# Editing a minibinder against a DUF1499 domain-containing protein

The target, a DUF1499 domain-containing protein from the Bacteroidota/Chlorobiota group: MVPAAPPVPPCPDTPNCERTQRAFEASPNRLYQAAQAALADLNPVSCTTDPNDRSAQAVYRVALVFKDDVHIAVRPGKNGGSVLHIRSASRVGYSDLGVNERRVRRFFRALAHHF

The starting design, a three-helix minibinder of 73 residues: NSPAEQRAEHREYLDYLIRPLRVAQRNGVSISDEEIREMRRFLVELYDANPPEELRAMLAQAKELLAEYLAAQ

This is the structural model for those sequences.
């Protein structure tokens, strides 16, 4: 059996990439809809979805000219629940001064409002 | 150079980097004072937080991104 691809890309060994997952009791479809709404609440410059994969990608502007990339993917979880995978990463540099970690926290805060 | 002189030189270089944004703003490009301040603050913090080799590459990239941004305005 071929192992499944990871839901979101791995992070490099740099602090300017935050990658985590969190389980929810909501169904995958409900979580995916809430996650898309949460991405939009954070005012991305662009957002692309793949509903068949329950994934999405968003780009966020930082300090006028820098861009960070966010990937989300929703997978089935235990007992009819779901798992949200998220990766937020800067395109350049080594340190992001915690911007991507804070964006992931803001994302989960926004996500909670859509349940 | 002393630490105080190094900090002053860094601030002067960052002001040099963002000066084209202030010129564009005066010439009517829609750039707010807050956006320029945020840009400068972010660069100051990155300047202090990164190893020298990475900092050099980051400042070169920032300069290129600023030029591309202004050309698109």
């Amino acid at each position: 059996m071929v192992p499944a691809a990871p839901p979101v890309p791995p992070c490099p060994d740099t602090p300017n990439c935050e990658r985590t997952q969190r389980a929810f009791e909501a169904s995958p479809n409900r979580l995916y809809q809430a996650a898309q709404a949460a991405l939009a609440d954070l005012n991305p410059v662009s957002c692309t979805t793949d509903p068949n994969d329950r994934s999405a990608q968003a780009v966020y502007r930082v300090a006028l000219v820098f861009k960070d990339d966010v990937h989300i993917a929703v997978r089935p979880g235990k007992n009819g629940g779901s798992v949200l995978h998220i990766r937020s990463a800067s395109r350049v540099g080594y340190s992001d001064l915690g911007v991507n970690e804070r964006r992931v926290r803001r994302f989960f805060r926004a996500l909670a409002h859509h349940f | 150079n002393s630490p105080a002189e190094q900090r002053a030189e860094h601030r002067e270089y960052l002001d040099y980097l963002i000066r084209p944004l202030r010129v564009a703003q005066r010439n009517g490009v829609s750039i707010s004072d807050e956006e320029i301040r945020e840009m400068r603050r972010f660069l100051v913090e990155l300047y202090d937080a990164n190893p020298p080799e990475e900092l050099r590459a980051m400042l070169a990239q920032a300069k290129e991104l600023l030029a591309e941004y202004l050309a698109a305005q």

The site has two parts: the target's hydrophobic stretch from Val62 to Phe66, flanked by Arg61 and Lys67, and its loop from Arg91 to Leu97, with Val99 just beyond. The binder meets them mainly through helices 2 and 3. All structures and binding outcomes here are computed predictions, not measurements. Each candidate is made from the current lead, initially the starting design.

Candidate 1. E45L+N50F+Q61W changes three binder residues facing the target loop: Glu45 rests on Leu97, Asn50 hydrogen-bonds to the Ser95 backbone, and Gln61 grazes Val92. Scoring places its predicted binding below the current lead's. No reliable pose emerges. Phenylalanine cannot make asparagine's side-chain hydrogen bond, which may contribute.

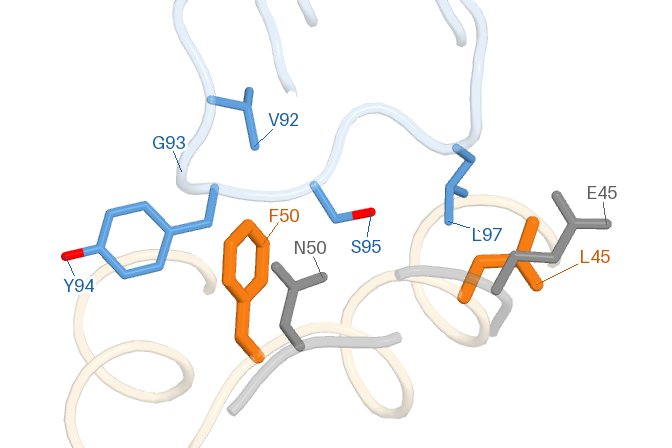
N50F and E45L near target Tyr94, Ser95 and Leu97, with old side chains gray, new ones orange and target residues blue. Throughout, dashed lines are the polar contacts of just the one model drawn; the text follows the consensus of the predictions, so the two can differ.

Candidate 2. A49K+L65A replaces binder Ala49, which brushes target Ser95 and Leu97, and Leu65 in helix 3, which lies against target Val65 and Phe66. Relative to the current lead, the pair is predicted to weaken association. Its placement is uncertain, but alanine plausibly covers too little of the hydrophobic stretch.

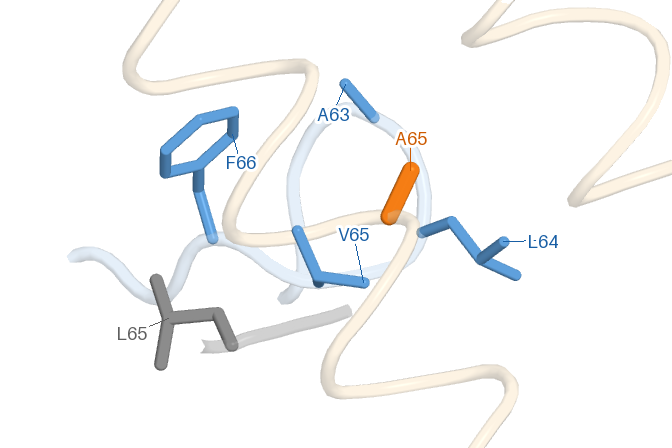
L65A, overlaid on the earlier pose, beside target Val65 and Phe66.

Candidate 3. E45Y+L66Y puts tyrosines where binder Glu45 meets target Leu97 and binder Leu66 meets target Val65. Modeling suggests looser binding than the current lead's. The rings may be too bulky, though there is no dependable pose to check.

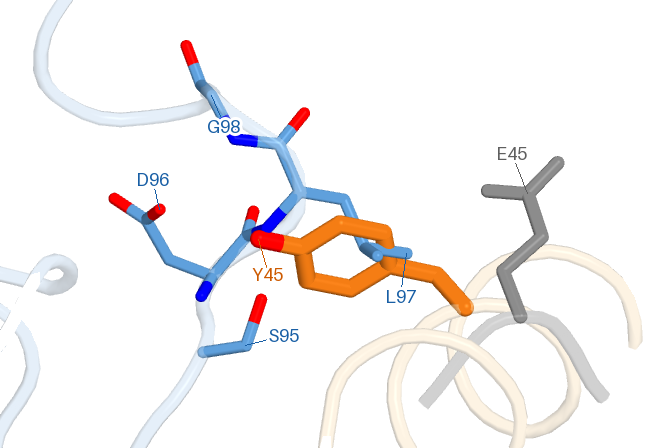
E45Y, overlaid on the earlier pose, near target Asp96 and Leu97.

Candidate 4. N1S+M39S+Q61F alters binder Asn1, which has no steady partner, Met39, which leans on target Val65 from helix 2, and Gln61, at the edge of target Val92. Its computed ranking falls below the current lead's. The binder cannot be placed confidently, so contacts offer no explanation.

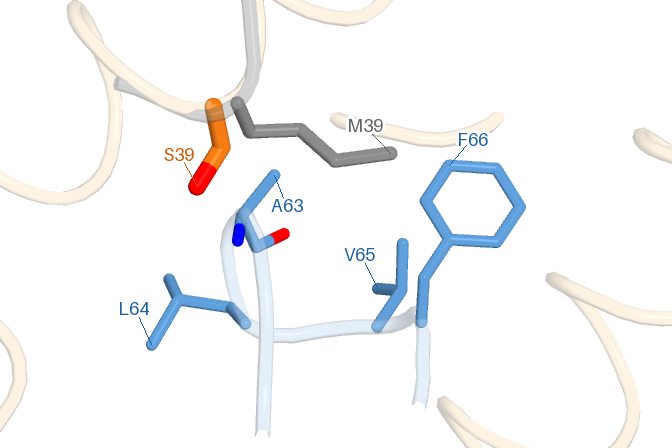
M39S beside target Ala63, Val65 and Phe66.

Candidate 5. L21K+E35P+N50E replaces binder Leu21 and Glu35, which respectively pack against and skim target Leu64, and Asn50, the partner of target Ser95. Weaker association than the current lead's is predicted, with no settled pose. Charge beside a hydrophobic residue, proline within helix 2 and loss of a hydrogen-bond donor are all possible costs.

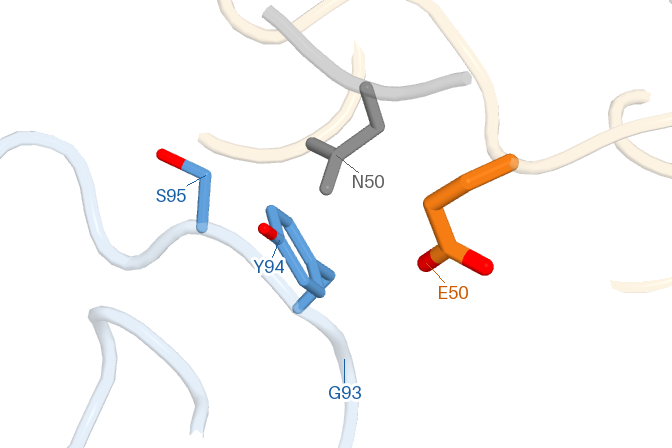
N50E, overlaid on the earlier pose, by target Gly93, Tyr94 and Ser95.

Candidate 6. I36V+A49R+L65A edits binder Ile36, without steady target contact, Ala49, near target Ser95 and Leu97, and Leu65, on target Val65 and Phe66. The model suggests that binding loosens versus the current lead. The new contacts are unresolved. As in candidate 2, enlarging position 49 or shrinking position 65 could be responsible.

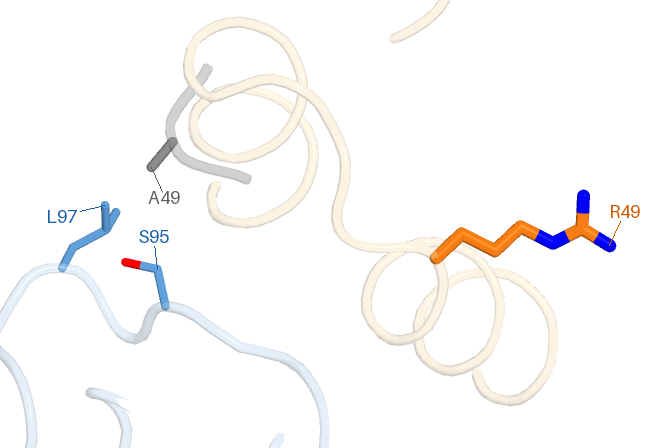
A49R, overlaid on the earlier pose, near target Ser95 and Leu97.

Candidate 7. E45W+L66Y revisits the binder residues touching target Leu97 and Val65, respectively. Scoring puts its expected binding below the current lead's. No trustworthy pose results. Aromatic bulk is again a suspect, but L66Y also appears in candidate 3, so the two positions cannot be separated.

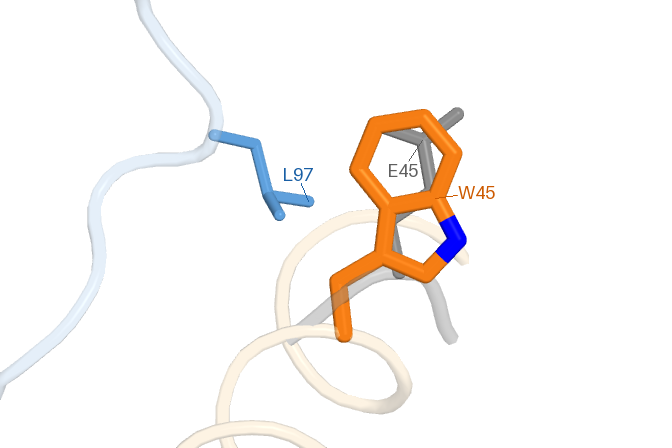
E45W beside target Leu97.

Candidate 8. A49Q changes only the helix 2 alanine that lightly touches target Ser95 and Leu97. Relative to the current lead, it is predicted to weaken association. The pose is uncertain, but this edit stands alone. Together with the lysine and arginine candidates, it suggests that long polar side chains fit poorly here, charged or not.

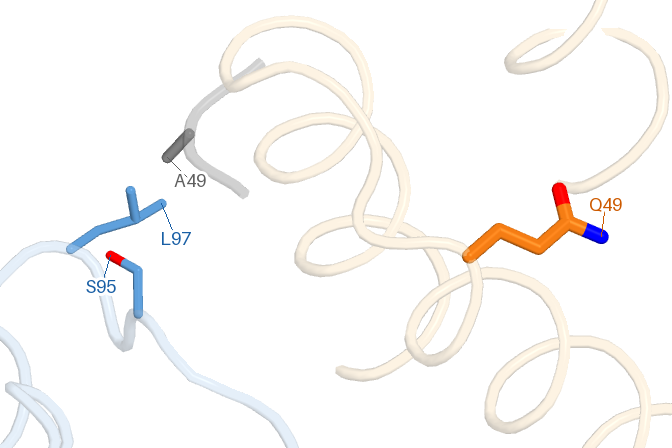
A49Q, overlaid on the earlier pose, near target Ser95 and Leu97.

Candidate 9. E35K+L43F+E54D replaces binder Glu35, skimming target Leu64, Leu43, against target Phe66, and Glu54, which contacts target Gly93 and Tyr94 and hydrogen-bonds to the latter's backbone. Modeling points to looser binding than the current lead's, without a clear arrangement. Phenylalanine might crowd target Phe66, or the shorter aspartate might fall short of the loop.

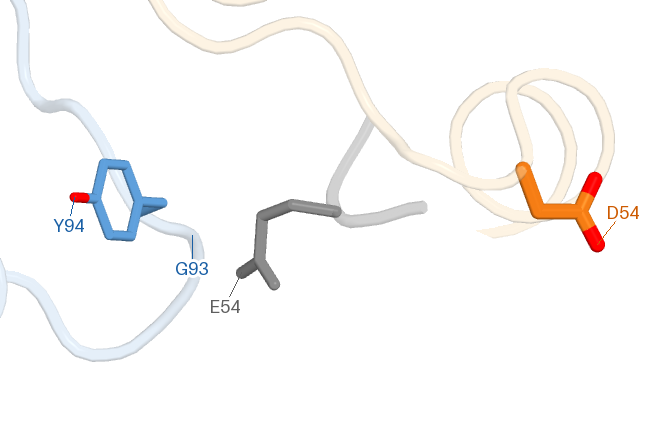
E54D, overlaid on the earlier pose, by target Gly93 and Tyr94.

Candidate 10. M39A trims the helix 2 methionine resting on target Val65. Scoring places its predicted binding above the current lead's, and it becomes the lead. Binder Ala39 now meets target Ala63, while binder Phe42 and Asn50 gain packing against target Val99 and Ser95, respectively. Binder Glu45 leaves target Leu97, and binder Leu66 leaves target Val65. A small nonpolar side chain may let helix 2 seat better; candidate 4's serine is small too, but polar and accompanied by other edits.

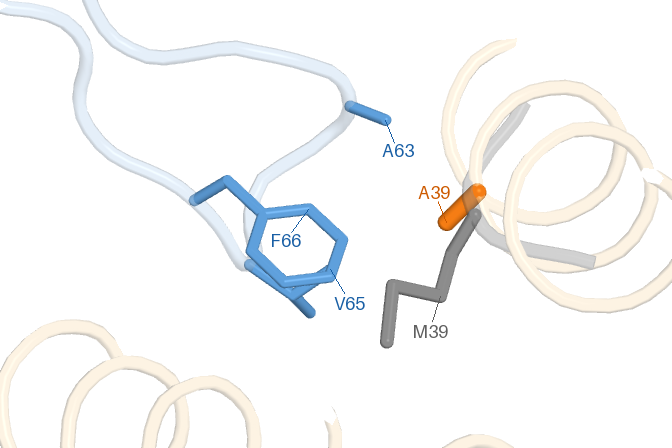
M39A beside target Ala63, Val65 and Phe66.

Candidate 11. E54G+L65I edits helix 3, where Glu54 now touches target Gly93 and Leu65 spans target Val65, Phe66 and Lys67. Relative to the current lead, the pair is predicted to strengthen association, and both edits carry forward. Binder Gly54 has no steady contact, Ile65 keeps leucine's partners, and Glu45 regains target Leu97. Isoleucine's branching may suit the hydrophobic surface, but neither edit is isolated.

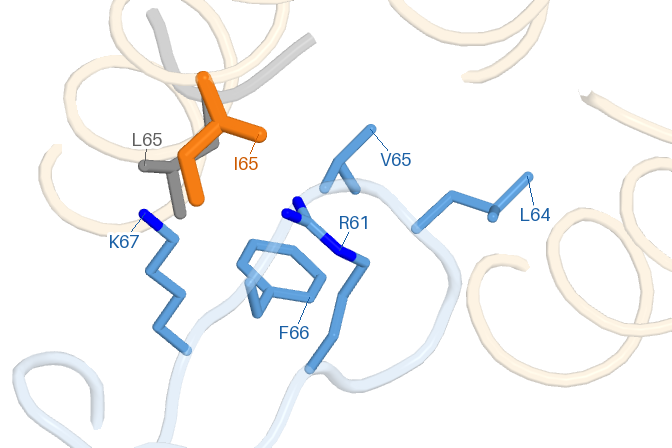
L65I against target Val65, Phe66 and Lys67.

Candidate 12. L21A+E35K+N50M changes binder Leu21 and Glu35, on and beside target Leu64, and Asn50, now hydrogen-bonded to the backbones of target Tyr94 and Ser95. The modeled complex suggests looser binding than the current lead's. Binder Ala21 loses target Leu64 as Lys35 settles against it. Binder Met50 touches target Gly93 but forms no hydrogen bonds, and binder Met58 loses its contact with that glycine. The new packing apparently does not repay these losses.

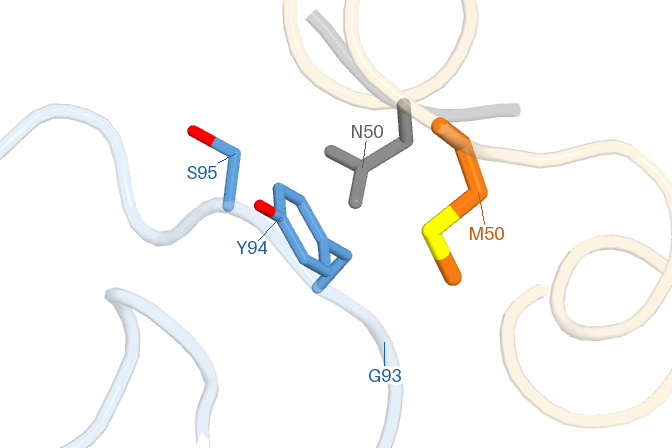
N50M by target Gly93, Tyr94 and Ser95.

Candidate 13. A39W+A57I+M58R enlarges binder Ala39 and Ala57, which only graze target Ala63 and Val92, respectively, and replaces Met58, nestled against target Phe66, Val92 and Gly93. Scoring puts its predicted binding far below the current lead's. No reliable pose is found. Tryptophan may undo the benefit of a small residue 39, and arginine may bring charge into nonpolar surroundings.

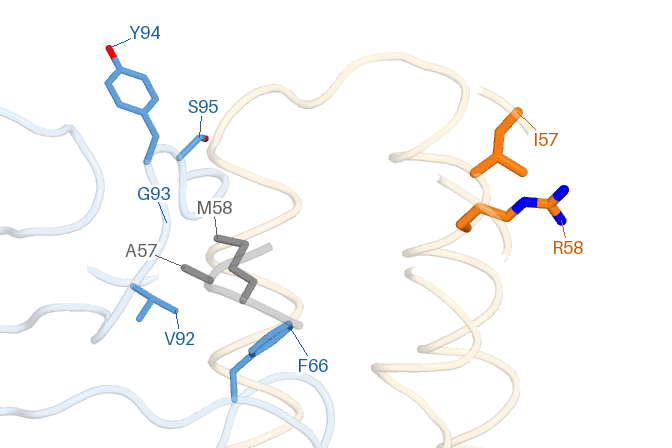
M58R and A57I, overlaid on the earlier pose, near target Phe66, Val92 and Gly93.

Candidate 14. N50S+Q61E+Y69V replaces binder Asn50, bonded to target Tyr94 and Ser95, Gln61, now against target Arg91 and Val92, and Tyr69, lying on target Arg61 and Leu64. Relative to the current lead, association is predicted to weaken greatly. The geometry is uncertain, but the shorter serine and valine could sacrifice contacts with both parts of the site.

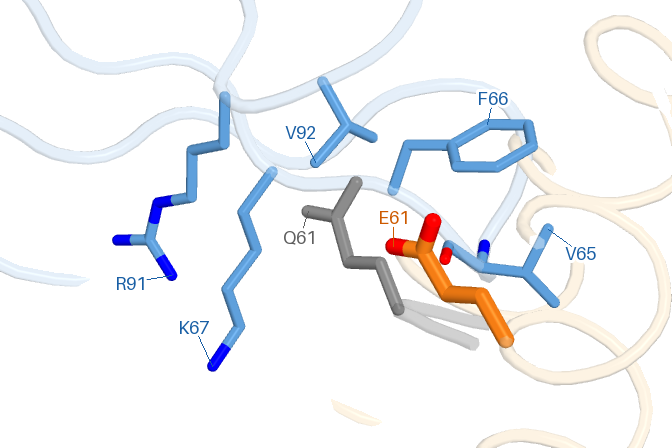
Q61E, overlaid on the earlier pose, near target Lys67, Arg91 and Val92.

Candidate 15. H10Y+G54E+Q61E changes binder His10 in helix 1 and Gly54, neither in steady target contact, and Gln61, against target Arg91 and Val92. The modeled complex suggests much tighter binding than the current lead's, and all three edits are kept. Binder Tyr10 has no steady partner, Glu54 returns to target Gly93, and Glu61 retains only target Val92. Replacing glycine may steady helix 3, and Glu61 may complement the positive charges of target Lys67 and Arg91, but the contacts do not explain so large a gain. Q61E also appears in candidate 14, so its companions evidently matter.

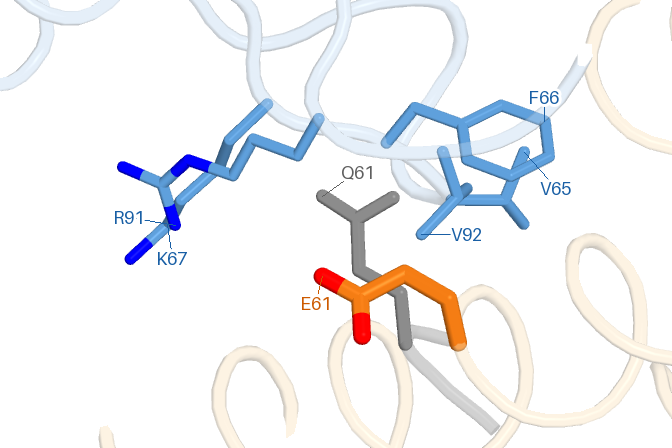
Q61E near target Lys67, Arg91 and Val92.

Candidate 16. N50S+E54Q alters binder Asn50, hydrogen-bonded to target Tyr94 and Ser95, and Glu54, on target Gly93. Scoring places its expected binding far below the current lead's. Binder Ser50 scarcely reaches target Ser95, Gln54 shifts to target Tyr94, and Glu45 recovers a contact with target Leu97 that the lead lacks. The lost hydrogen bonds are a likely cause, although removing the charge at position 54 may contribute.

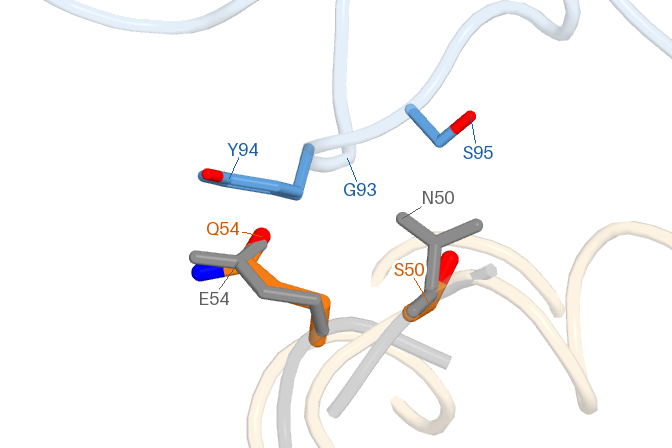
N50S and E54Q by target Gly93, Tyr94 and Ser95.

The best design is candidate 15, predicted to bind far better than the start, with the net edits H10Y+M39A+Q61E+L65I: NSPAEQRAEYREYLDYLIRPLRVAQRNGVSISDEEIREARRFLVELYDANPPEELRAMLAEAKEILAEYLAAQ

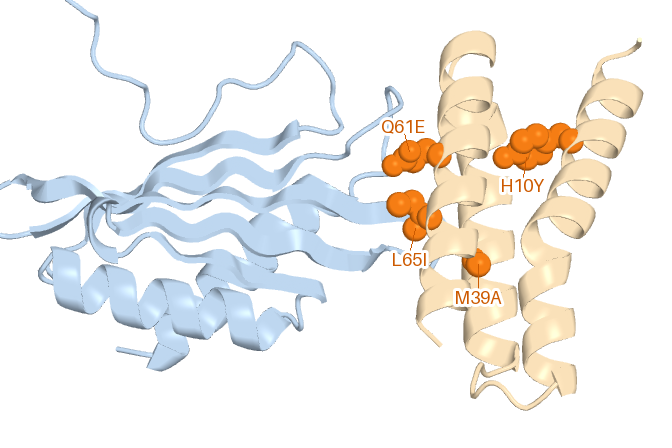
The final complex, with the target pale blue, the binder pale orange and side chains that differ from the start as orange spheres.

The predictions favor a nonpolar binder face around target Phe66, built from Phe42, Leu43, Leu46, Met58, Ala62 and Ile65. At its margins, binder Leu21 and Tyr69 cover target Leu64, and binder Glu68 forms a salt bridge with target Lys67. For the target loop, they favor binder Asn50, whose amide hydrogen-bonds to the backbone; every candidate replacing it ranks lower, though always with other edits present. Binder Glu54 and Glu61 also meet this loop, but their individual value is untested.

The clearest preferences, from single edits, are for alanine at binder positions 39 and 49. More tentatively, the predictions argue against alanine at 65, arginine at 58, aromatic residues at 45 and 66 together, and giving up Leu21 or Tyr69.